# Mutating an antibody Fv against ApaG

The target is protein ApaG from *Pseudomonas aeruginosa*.

Target sequence: MSDTQHQVNVRVDTRYLPEQSAPEQNRFAFAYTVTIENQGEVPAQLLSRHWIITDGDGRTQEVRGAGVVGEQPLIAPGAQHTYTSGTVLATRVGSMRGSYQMLGSDGIAFDAAIPVFRLAVPGALH

Starting Fv, numbered sequentially along each chain: VH: QVQLVESGGGVVQPGRSLRLSCAASGFTISSYGMHWVRQAPGKGLEWVAVIDYDGSKTYSVDSVKGRFTISRDNSKNTLFLQMNSLRAEDTAVYYCAKSDNEGDPFGPFYVWGQGTTVTVSS VL: QSVLTQPPSVSAAPGQKVTISCSGSSSSIPLEMASWYQQLPGTAPKLLIYDSNKRRSGIPDRFSGSKSGTSTTLGITGLQTGDEADYYCGTVDFLTASQVFGGGTKLTVL

The two are predicted to dock like this:
Amino acid sequence: MSDTQHQVNVRVDTRYLPEQSAPEQNRFAFAYTVTIENQGEVPAQLLSRHWIITDGDGRTQEVRGAGVVGEQPLIAPGAQHTYTSGTVLATRVGSMRGSYQMLGSDGIAFDAAIPVFRLAVPGALH
Amino acid sequence: QVQLVESGGGVVQPGRSLRLSCAASGFTISSYGMHWVRQAPGKGLEWVAVIDYDGSKTYSVDSVKGRFTISRDNSKNTLFLQMNSLRAEDTAVYYCAKSDNEGDPFGPFYVWGQGTTVTVSS
Amino acid sequence: QSVLTQPPSVSAAPGQKVTISCSGSSSSIPLEMASWYQQLPGTAPKLLIYDSNKRRSGIPDRFSGSKSGTSTTLGITGLQTGDEADYYCGTVDFLTASQVFGGGTKLTVL
Repeated sequence: MSDTQHQVNVRVDTRYLPEQSAPEQNRFAFAYTVTIENQGEVPAQLLSRHWIITDGDGRTQEVRGAGVVGEQPLIAPGAQHTYTSGTVLATRVGSMRGSYQMLGSDGIAFDAAIPVFRLAVPGALH
Repeated sequence: QVQLVESGGGVVQPGRSLRLSCAASGFTISSYGMHWVRQAPGKGLEWVAVIDYDGSKTYSVDSVKGRFTISRDNSKNTLFLQMNSLRAEDTAVYYCAKSDNEGDPFGPFYVWGQGTTVTVSS
Repeated sequence: QSVLTQPPSVSAAPGQKVTISCSGSSSSIPLEMASWYQQLPGTAPKLLIYDSNKRRSGIPDRFSGSKSGTSTTLGITGLQTGDEADYYCGTVDFLTASQVFGGGTKLTVL
């Protein structure tokens, strides 16, 4: 298959926000910076996101919505889009994964996978 | 085309109640955190309350806890604010606002309504 | 309650540049997720900047944002009389599960 036309790489950098957390209330805040790079051959527009968030107790939450931080960027070949967001977990560890729903300028829809990444308070096992 | 329209404001006496509504069009609120933000005459913006996309989490500013309740009806694409035990300091223009922060209802407010005015006076 | 501090007013002539500061405690406020809003007289606020330095789609590149230390700054170049408005910074406060706004800055274009 000609997947080289529709190649979008997603990288995520995370950090724990200790000064924005309240461990005694089971509130653990994290920031994550997402970099979305078009490694394909056609411009691709990000239309929507799908997140699966899993906490340390195995509870999951799904989030779907248009855009990212209110934007639907058109990402040219070789270009990237970066944004920062945050979330609060009820546990000291958890994970996130998902996909972005993309539309190529050639009219072909495809998903850009968001590989699973860990959210953890420093020093926490798991 | 994306639009939020508030209604239900008015002039009321202290201790009375009002219910504000915010009707959304051009998008469905079921994917977003929804907020109320108020602005007293001649003053700055003050965040009031938030409800997450499915209504499972709500938060409000301390000055309204126990008096105001935020709610949503996703099937009617409508956000509500039930305001009980109103005080003079609740006098403000009330805006509804849409945020989207992935997995978290606390992101920036990129769609605002035009506001509805609540005046609490005796 | 609000931990974001803005100057109450700034002014400059048409065509000039102005900056508006927003200072917060780094211990309480994640300024990398800071936003800037414009409120024209008699209107609702409008999002200009998100993530401290990224322009919302459709916002002219005369508007810019930056972050340094415990401050975020809105910059406006090529000032126009239509830029006369109140400007607010804001960000999330995860400790209180709330949003916080600065007190606002009135920009006058002379």

Every structure here is predicted, and every binding outcome is inferred from those structures rather than measured.

## The light-chain loops

The first variant combines light I29D in CDR-L1 with light S57H in CDR-L2, and it is predicted to bind more weakly than the starting design. Light Ser57 hydrogen-bonds to target Glu71 through both backbone and side chain, while histidine finds no lasting partner. Light Ile29 only grazes target Gln20, and its replacement only grazes target Arg15. The pose also shifts, and heavy Glu102 loses target Trp51. Neither mutation can be blamed alone. The starting design remains the template, the running best on which each variant is built.

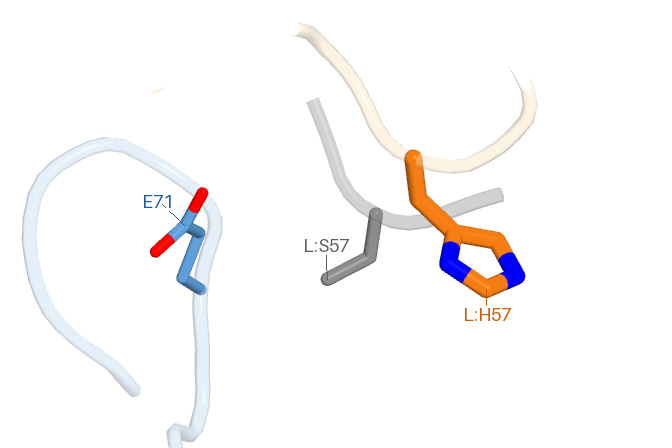
Light S57H beside target Glu71, with the old side chain in gray, the new one in orange and the target in blue. Here and below, any dashes link polar atoms that lie close in one sampled model; only those that persist from model to model count as bonds in the text.

With light S57R and, in CDR-L3, light L95S, the modelled interface deteriorates sharply. The pair removes the serine hydroxyl that bonds to target Glu71 and the leucine that rests against target Gln20. Arginine could in principle pair with that glutamate, but the complex has no reliable predicted arrangement, so there are no new contacts to interpret.

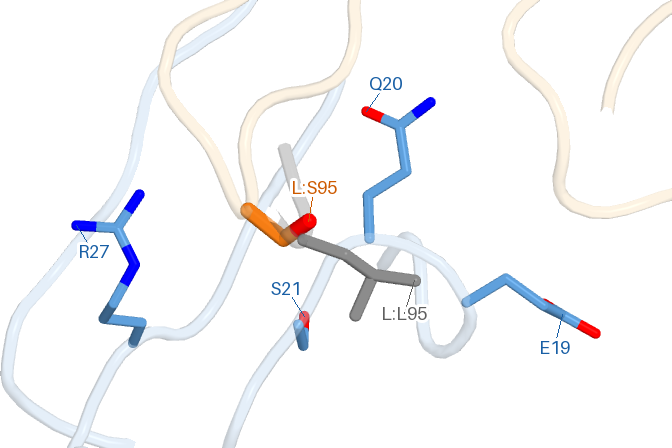
Light L95S with target Glu19, Gln20, Ser21 and Arg27.

## CDR-H3 and target Arg49

Heavy E102Y, in CDR-H3, is expected to hurt badly. Heavy Glu102 lies against target Tyr32, Arg49, Trp51 and Tyr83. Its side chain hydrogen-bonds to target Trp51 and Tyr83, and its backbone to target Tyr32 and Ser85. With tyrosine, the Fv cannot be placed with confidence. A bulky, neutral ring is probably a poor substitute for a carboxylate among hydrogen-bond donors and a positive charge.

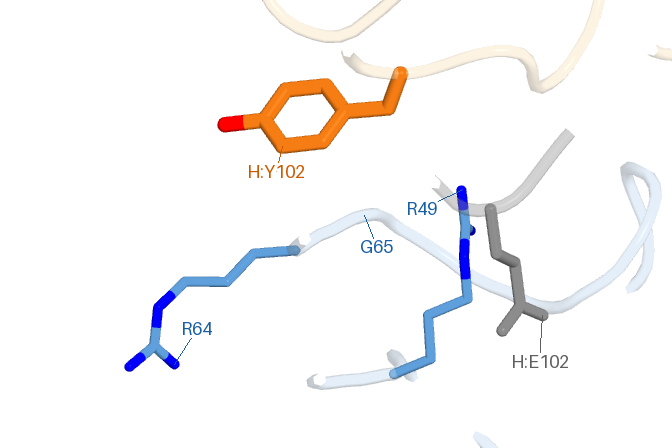
Heavy E102Y with target Arg49, Arg64 and Gly65, the old binder overlaid on the new pose.

Heavy E102D comes next, together with light M33F in CDR-L1, and the modelled interface improves. The shorter acid forms a salt bridge with target Arg49 and hydrogen-bonds to target Tyr32 and Trp51. Light Phe33 keeps methionine's contacts with target Thr84 and Ser85 and extends to target Ala31 and Gly86. A flat ring plausibly suits a strand surface with such small side chains, though either mutation could supply the gain. Both enter the template.

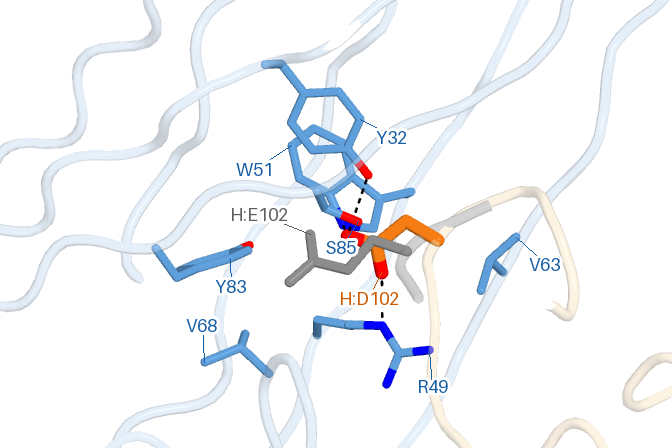
Heavy E102D among target Tyr32, Arg49, Trp51, Tyr83 and Ser85.

On this template, heavy D102L is predicted to bind more weakly. Leucine is close to aspartate in size, but its side chain can make neither the salt bridge to target Arg49 nor the hydrogen bonds, and it holds no consistent contact. Light Phe33 also loses target Ala31 and Gly86. Despite its aromatic residues, the site appears to favor charge and polarity over hydrophobic filling. Heavy Asp102 stays.

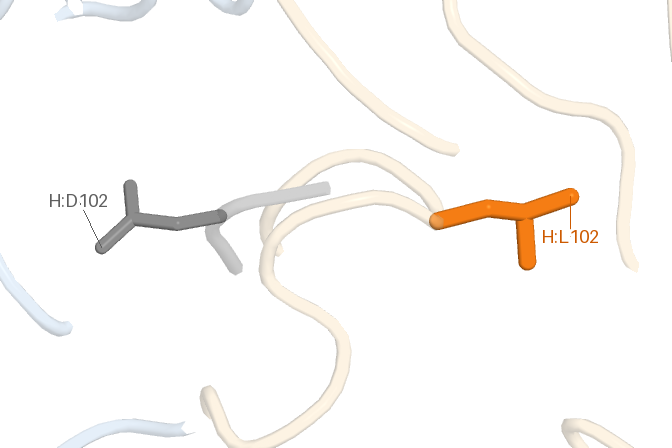
Heavy D102L, with the old binder overlaid on the new pose.

## The light framework and the surrounding loops

Light Y50K changes a framework residue just before CDR-L2, and the modelled interface deteriorates greatly. Light Tyr50 lies across target Val69 and Glu71. Lysine makes attractive contacts with the same pair: a hydrogen bond to the valine backbone and a salt bridge to the glutamate. Elsewhere, however, light Phe33 loses target Ala31 and Gly86, and light Asp51 loses its bond to the backbone of target Thr84. The tyrosine ring may help seat the light chain in a way that a new charge pair cannot replace.

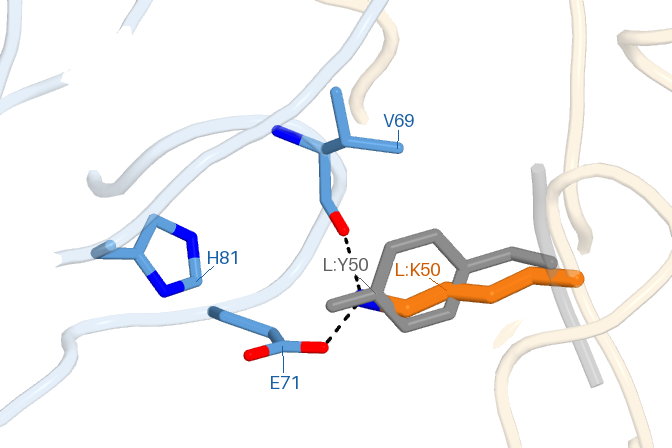
Light Y50K with target Val69, Glu71 and His81.

The variant carrying light S28F, in CDR-L1, is predicted to bind far more weakly. Light Ser28 touches target Glu19 and bonds through its backbone to target Gln20. The phenylalanine variant gives no dependable pose, so the contacts leave the cause unexplained.

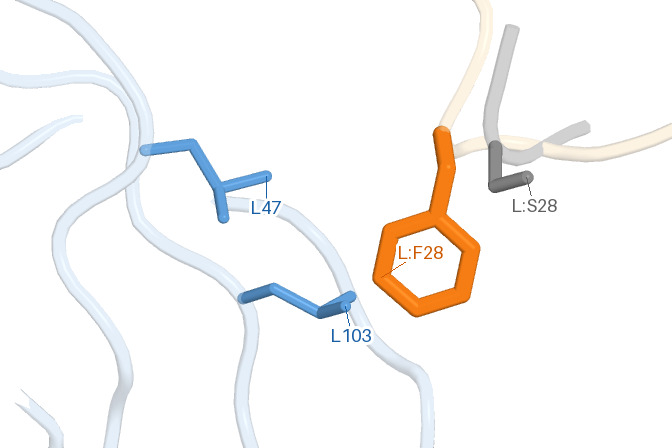
Light S28F with target Leu47 and Leu103, the old binder overlaid on the new pose.

Pairing heavy S31D in CDR-H1 with heavy P108E in CDR-H3 is expected to hurt severely. In the template, heavy Ser31 only brushes target Arg49, Arg64 and Gly65, while heavy Pro108 sits against target Val69. The variant's placement is too uncertain to read. Trading a rigid, nonpolar ring for a charge beside valine is a plausible cost, but the two mutations are not separated here.

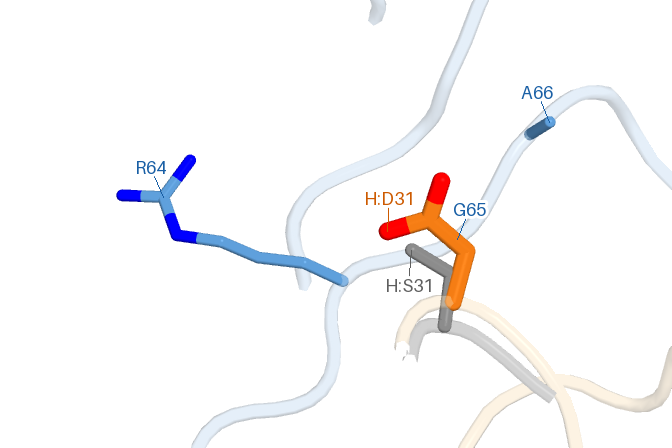
Heavy S31D with target Arg64, Gly65 and Ala66.

## Heavy-chain loops along the target strands

With heavy Y53N, in CDR-H2, the Fv is predicted to bind more tightly. Heavy Tyr53 hydrogen-bonds to the backbone of target Glu62, whereas the smaller asparagine scarcely reaches target Gln61 and Glu62. The contacts do not explain the gain, although they suggest that this hydrogen bond is dispensable. Heavy Asn53 joins the template.

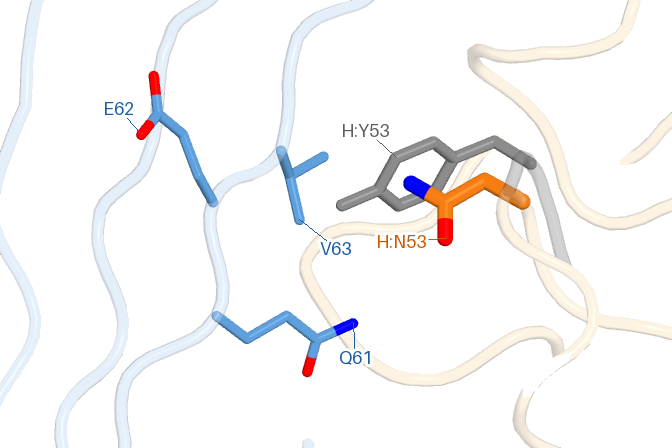
Heavy Y53N with target Gln61, Glu62 and Val63.

Heavy D104E lengthens an acidic side chain in CDR-H3 and is expected to help. Aspartate only skims target Gly86, Thr87 and Val88, but glutamate settles against the latter two. The charge is unchanged, so the extra reach is the likely benefit. Heavy Asp100 also gains packing against target Arg49, and light Phe33 against target Leu17, while hydrogen bonds to the backbone of target Gly70 and Thr82 disappear. The mutation is carried forward.

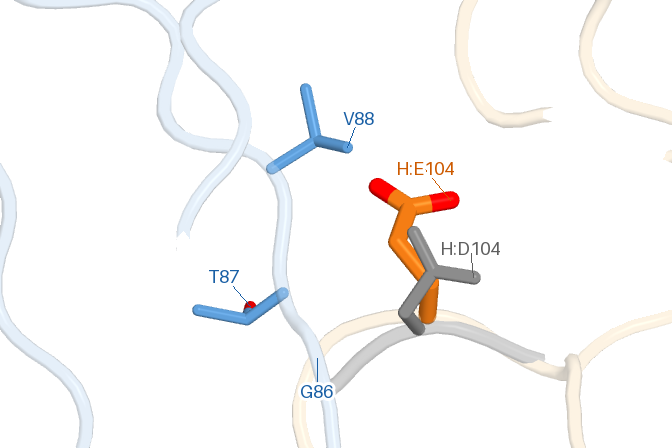
Heavy D104E with target Gly86, Thr87 and Val88.

## CDR-H1 and the light-chain rim

Heavy S31N leaves the modelled interface about as good as before. In the current template, heavy Ser31 hydrogen-bonds to the backbone of target Arg64, and asparagine instead leans against that residue. Light Arg56 picks up contacts along target Val69 to Glu71 as light Tyr50 loses its packing with the glutamate. The exchanges seem to balance, and the template keeps serine.

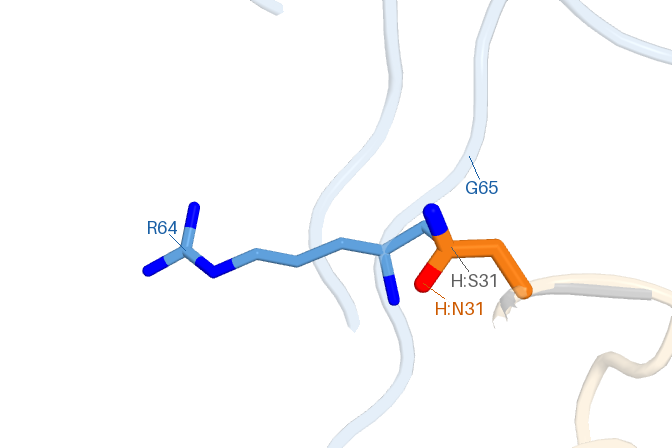
Heavy S31N with target Arg64 and Gly65.

Heavy S31Y with light L95Y is expected neither to help nor to hurt. Heavy Tyr31 trades the serine's hydrogen bond for packing against target Arg64 and Gly65. Light Tyr95 retains a backbone hydrogen bond and packing with target Gln20, and spreads onto target Ser21 and Ala22. Meanwhile heavy Asp102 loses contacts with target Tyr32 and Trp51, and heavy Glu104 with target Thr87. Gains at the rim may be offset by these losses in CDR-H3, and neither mutation is kept.

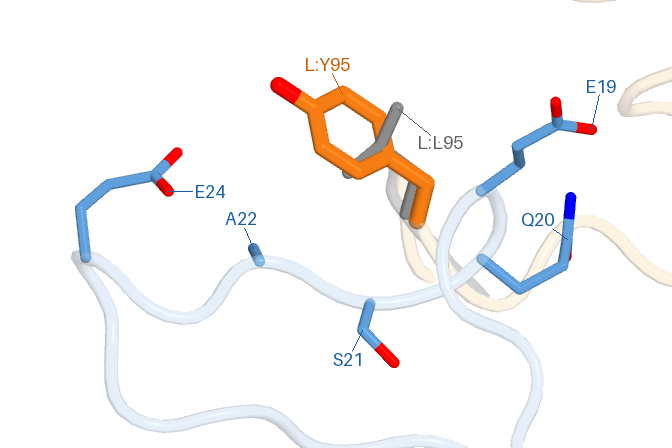
Light L95Y with target Glu19, Gln20, Ser21, Ala22 and Glu24.

For heavy S31L with light S57N, predicted binding is essentially unchanged. Heavy Leu31 rests against target Arg64 in place of the serine's hydrogen bond. Light Asn57 keeps the backbone bond to target Glu71 and replaces the side-chain bond with packing, while light Tyr50 gains a hydrogen bond to that glutamate. Heavy Pro108 loses its packing against target Val69. Neither serine hydroxyl looks essential in this combination, and the template stands.

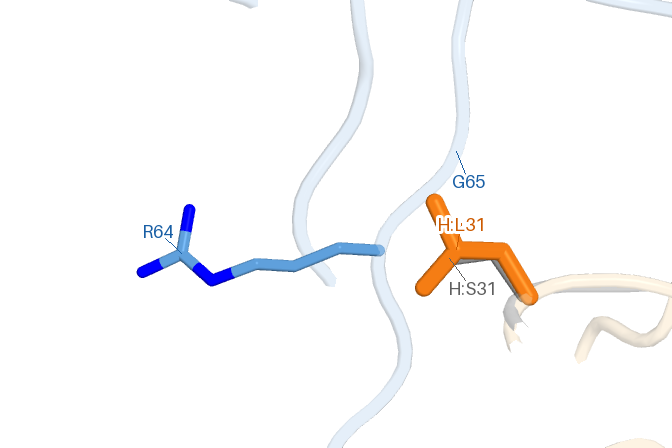
Heavy S31L with target Arg64 and Gly65.

Light L95K alone is predicted to bind about as tightly as the template. Like leucine, lysine lies against target Gln20 and hydrogen-bonds to it through the backbone. Heavy Glu104 gains a salt bridge with target Arg27, while heavy Asp102 gives up contacts with target Tyr32 and Trp51. Leucine, tyrosine and lysine all offer a sizeable carbon surface at light position 95, which may be all that the glutamine requires. Leucine is retained.

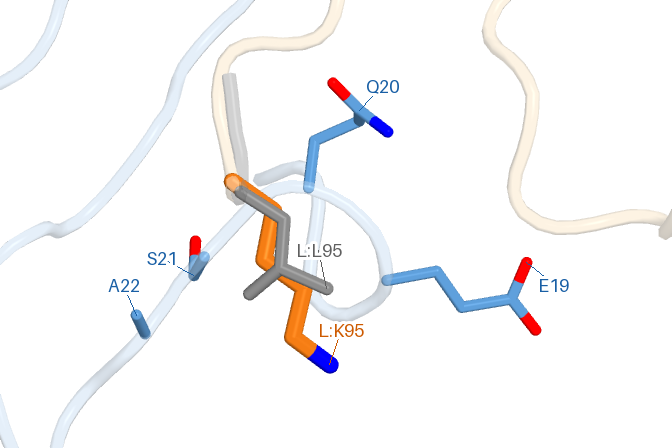
Light L95K with target Glu19, Gln20, Ser21 and Ala22.

## CDR-H3, CDR-H2 and CDR-L1

Under heavy P108N, the modelled interface deteriorates sharply. Proline sits against target Val69, which asparagine hardly reaches. Other CDR-H3 contacts rearrange too: heavy Asp100 exchanges packing against target Arg49 for target Val69, and heavy Asp102 loses its backbone bond to target Tyr32. The proline's own contact disappeared without a net penalty in the heavy S31L, light S57N variant, so its larger role may be to restrain the shape of the loop.

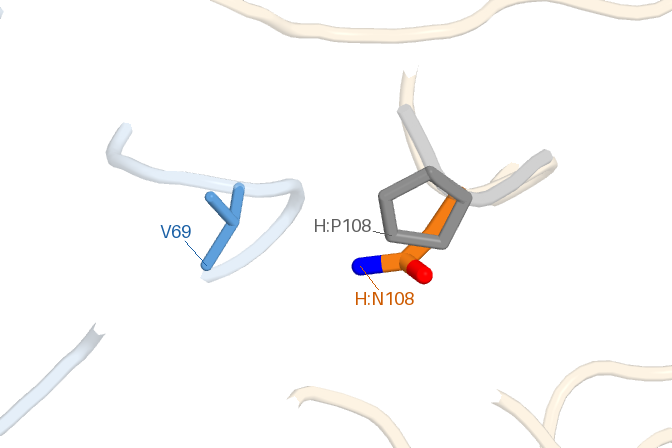
Heavy P108N beside target Val69.

Heavy N53Y and heavy D102E restore two starting residues, and together they are expected to hurt. Heavy Tyr53 regains its bond to the backbone of target Glu62 and touches target Val63. Heavy Glu102 keeps the salt bridge to target Arg49 and hydrogen-bonds to target Tyr32 and Trp51. Both look reasonable locally, but heavy Asp100 loses its own salt bridge to target Arg49. The shorter acid may let both heavy residues share the arginine, although this pair does not isolate that effect. The template is unchanged.

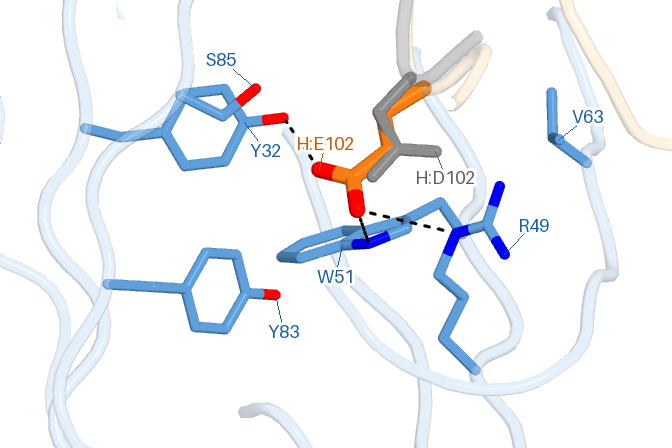
Heavy D102E among target Tyr32, Arg49, Trp51, Tyr83 and Ser85.

Light S28F, now made on the template containing heavy Asn53 and Glu104, makes little difference to predicted binding. Phenylalanine preserves the packing against target Glu19 and the backbone bond to target Gln20, but drops the backbone bond to the glutamate. It is not adopted. The same mutation carried a large predicted penalty earlier, so a simple lack of room cannot explain both results. Its effect seems to depend on the rest of the design.

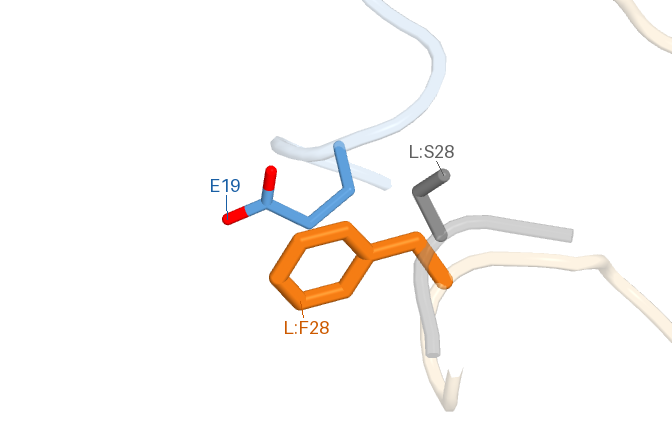
Light S28F beside target Glu19.

## The whole interface

The best design carries heavy Y53N, E102D and D104E together with light M33F. It is predicted to bind far more tightly than the starting Fv, and its interface is modelled with confidence.

Final sequence: VH: QVQLVESGGGVVQPGRSLRLSCAASGFTISSYGMHWVRQAPGKGLEWVAVIDNDGSKTYSVDSVKGRFTISRDNSKNTLFLQMNSLRAEDTAVYYCAKSDNDGEPFGPFYVWGQGTTVTVSS VL: QSVLTQPPSVSAAPGQKVTISCSGSSSSIPLEFASWYQQLPGTAPKLLIYDSNKRRSGIPDRFSGSKSGTSTTLGITGLQTGDEADYYCGTVDFLTASQVFGGGTKLTVL

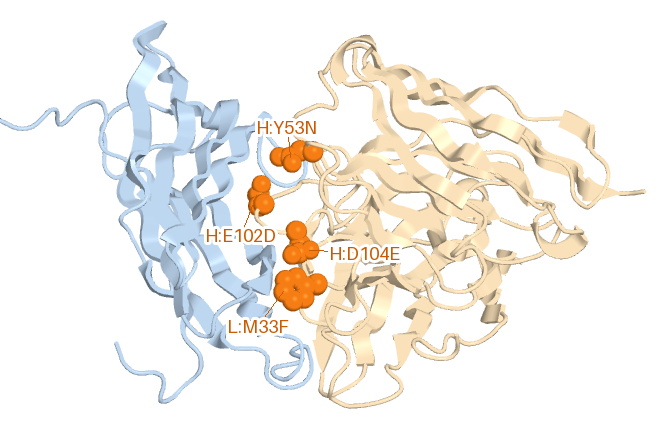
The final complex, with ApaG in pale blue, the Fv in pale orange and the side chains that differ from the start as orange spheres.

The predictions favor an acidic CDR-H3 in which heavy Asp100 and Asp102 both pair with target Arg49. Heavy position 102 does best with a carboxylate, and aspartate is preferred in the combinations tried. At heavy 104, the longer glutamate is favored and reaches target Thr87 and Val88. Heavy 108 favors proline beside target Val69, and heavy 53 does better with asparagine than with tyrosine.

On the light chain, the predictions favor aromatic packing: Tyr50 against target Val69 and Glu71, and Phe33 across target Ala31 and Thr84 to Gly86, though the latter is introduced only alongside heavy E102D. Light Phe94 spans target Leu17, Gln20, Ala29, Gly86 and Val88, while light Glu32 and Arg56 form salt bridges with target Arg15 and Glu71 respectively. These three light residues help carry the modelled interface, but no variant tests them.

The rim is more permissive. Heavy 31 accepts asparagine, tyrosine or leucine, and light 95 accepts tyrosine or lysine, in variants with no predicted gain. The predictions argue against tyrosine or leucine at heavy 102, against replacing heavy Pro108, and against trading the ring of light Tyr50 for lysine, even though that creates a salt bridge. Histidine and arginine at light 57 also warrant caution, having appeared only in pairs predicted to bind more weakly.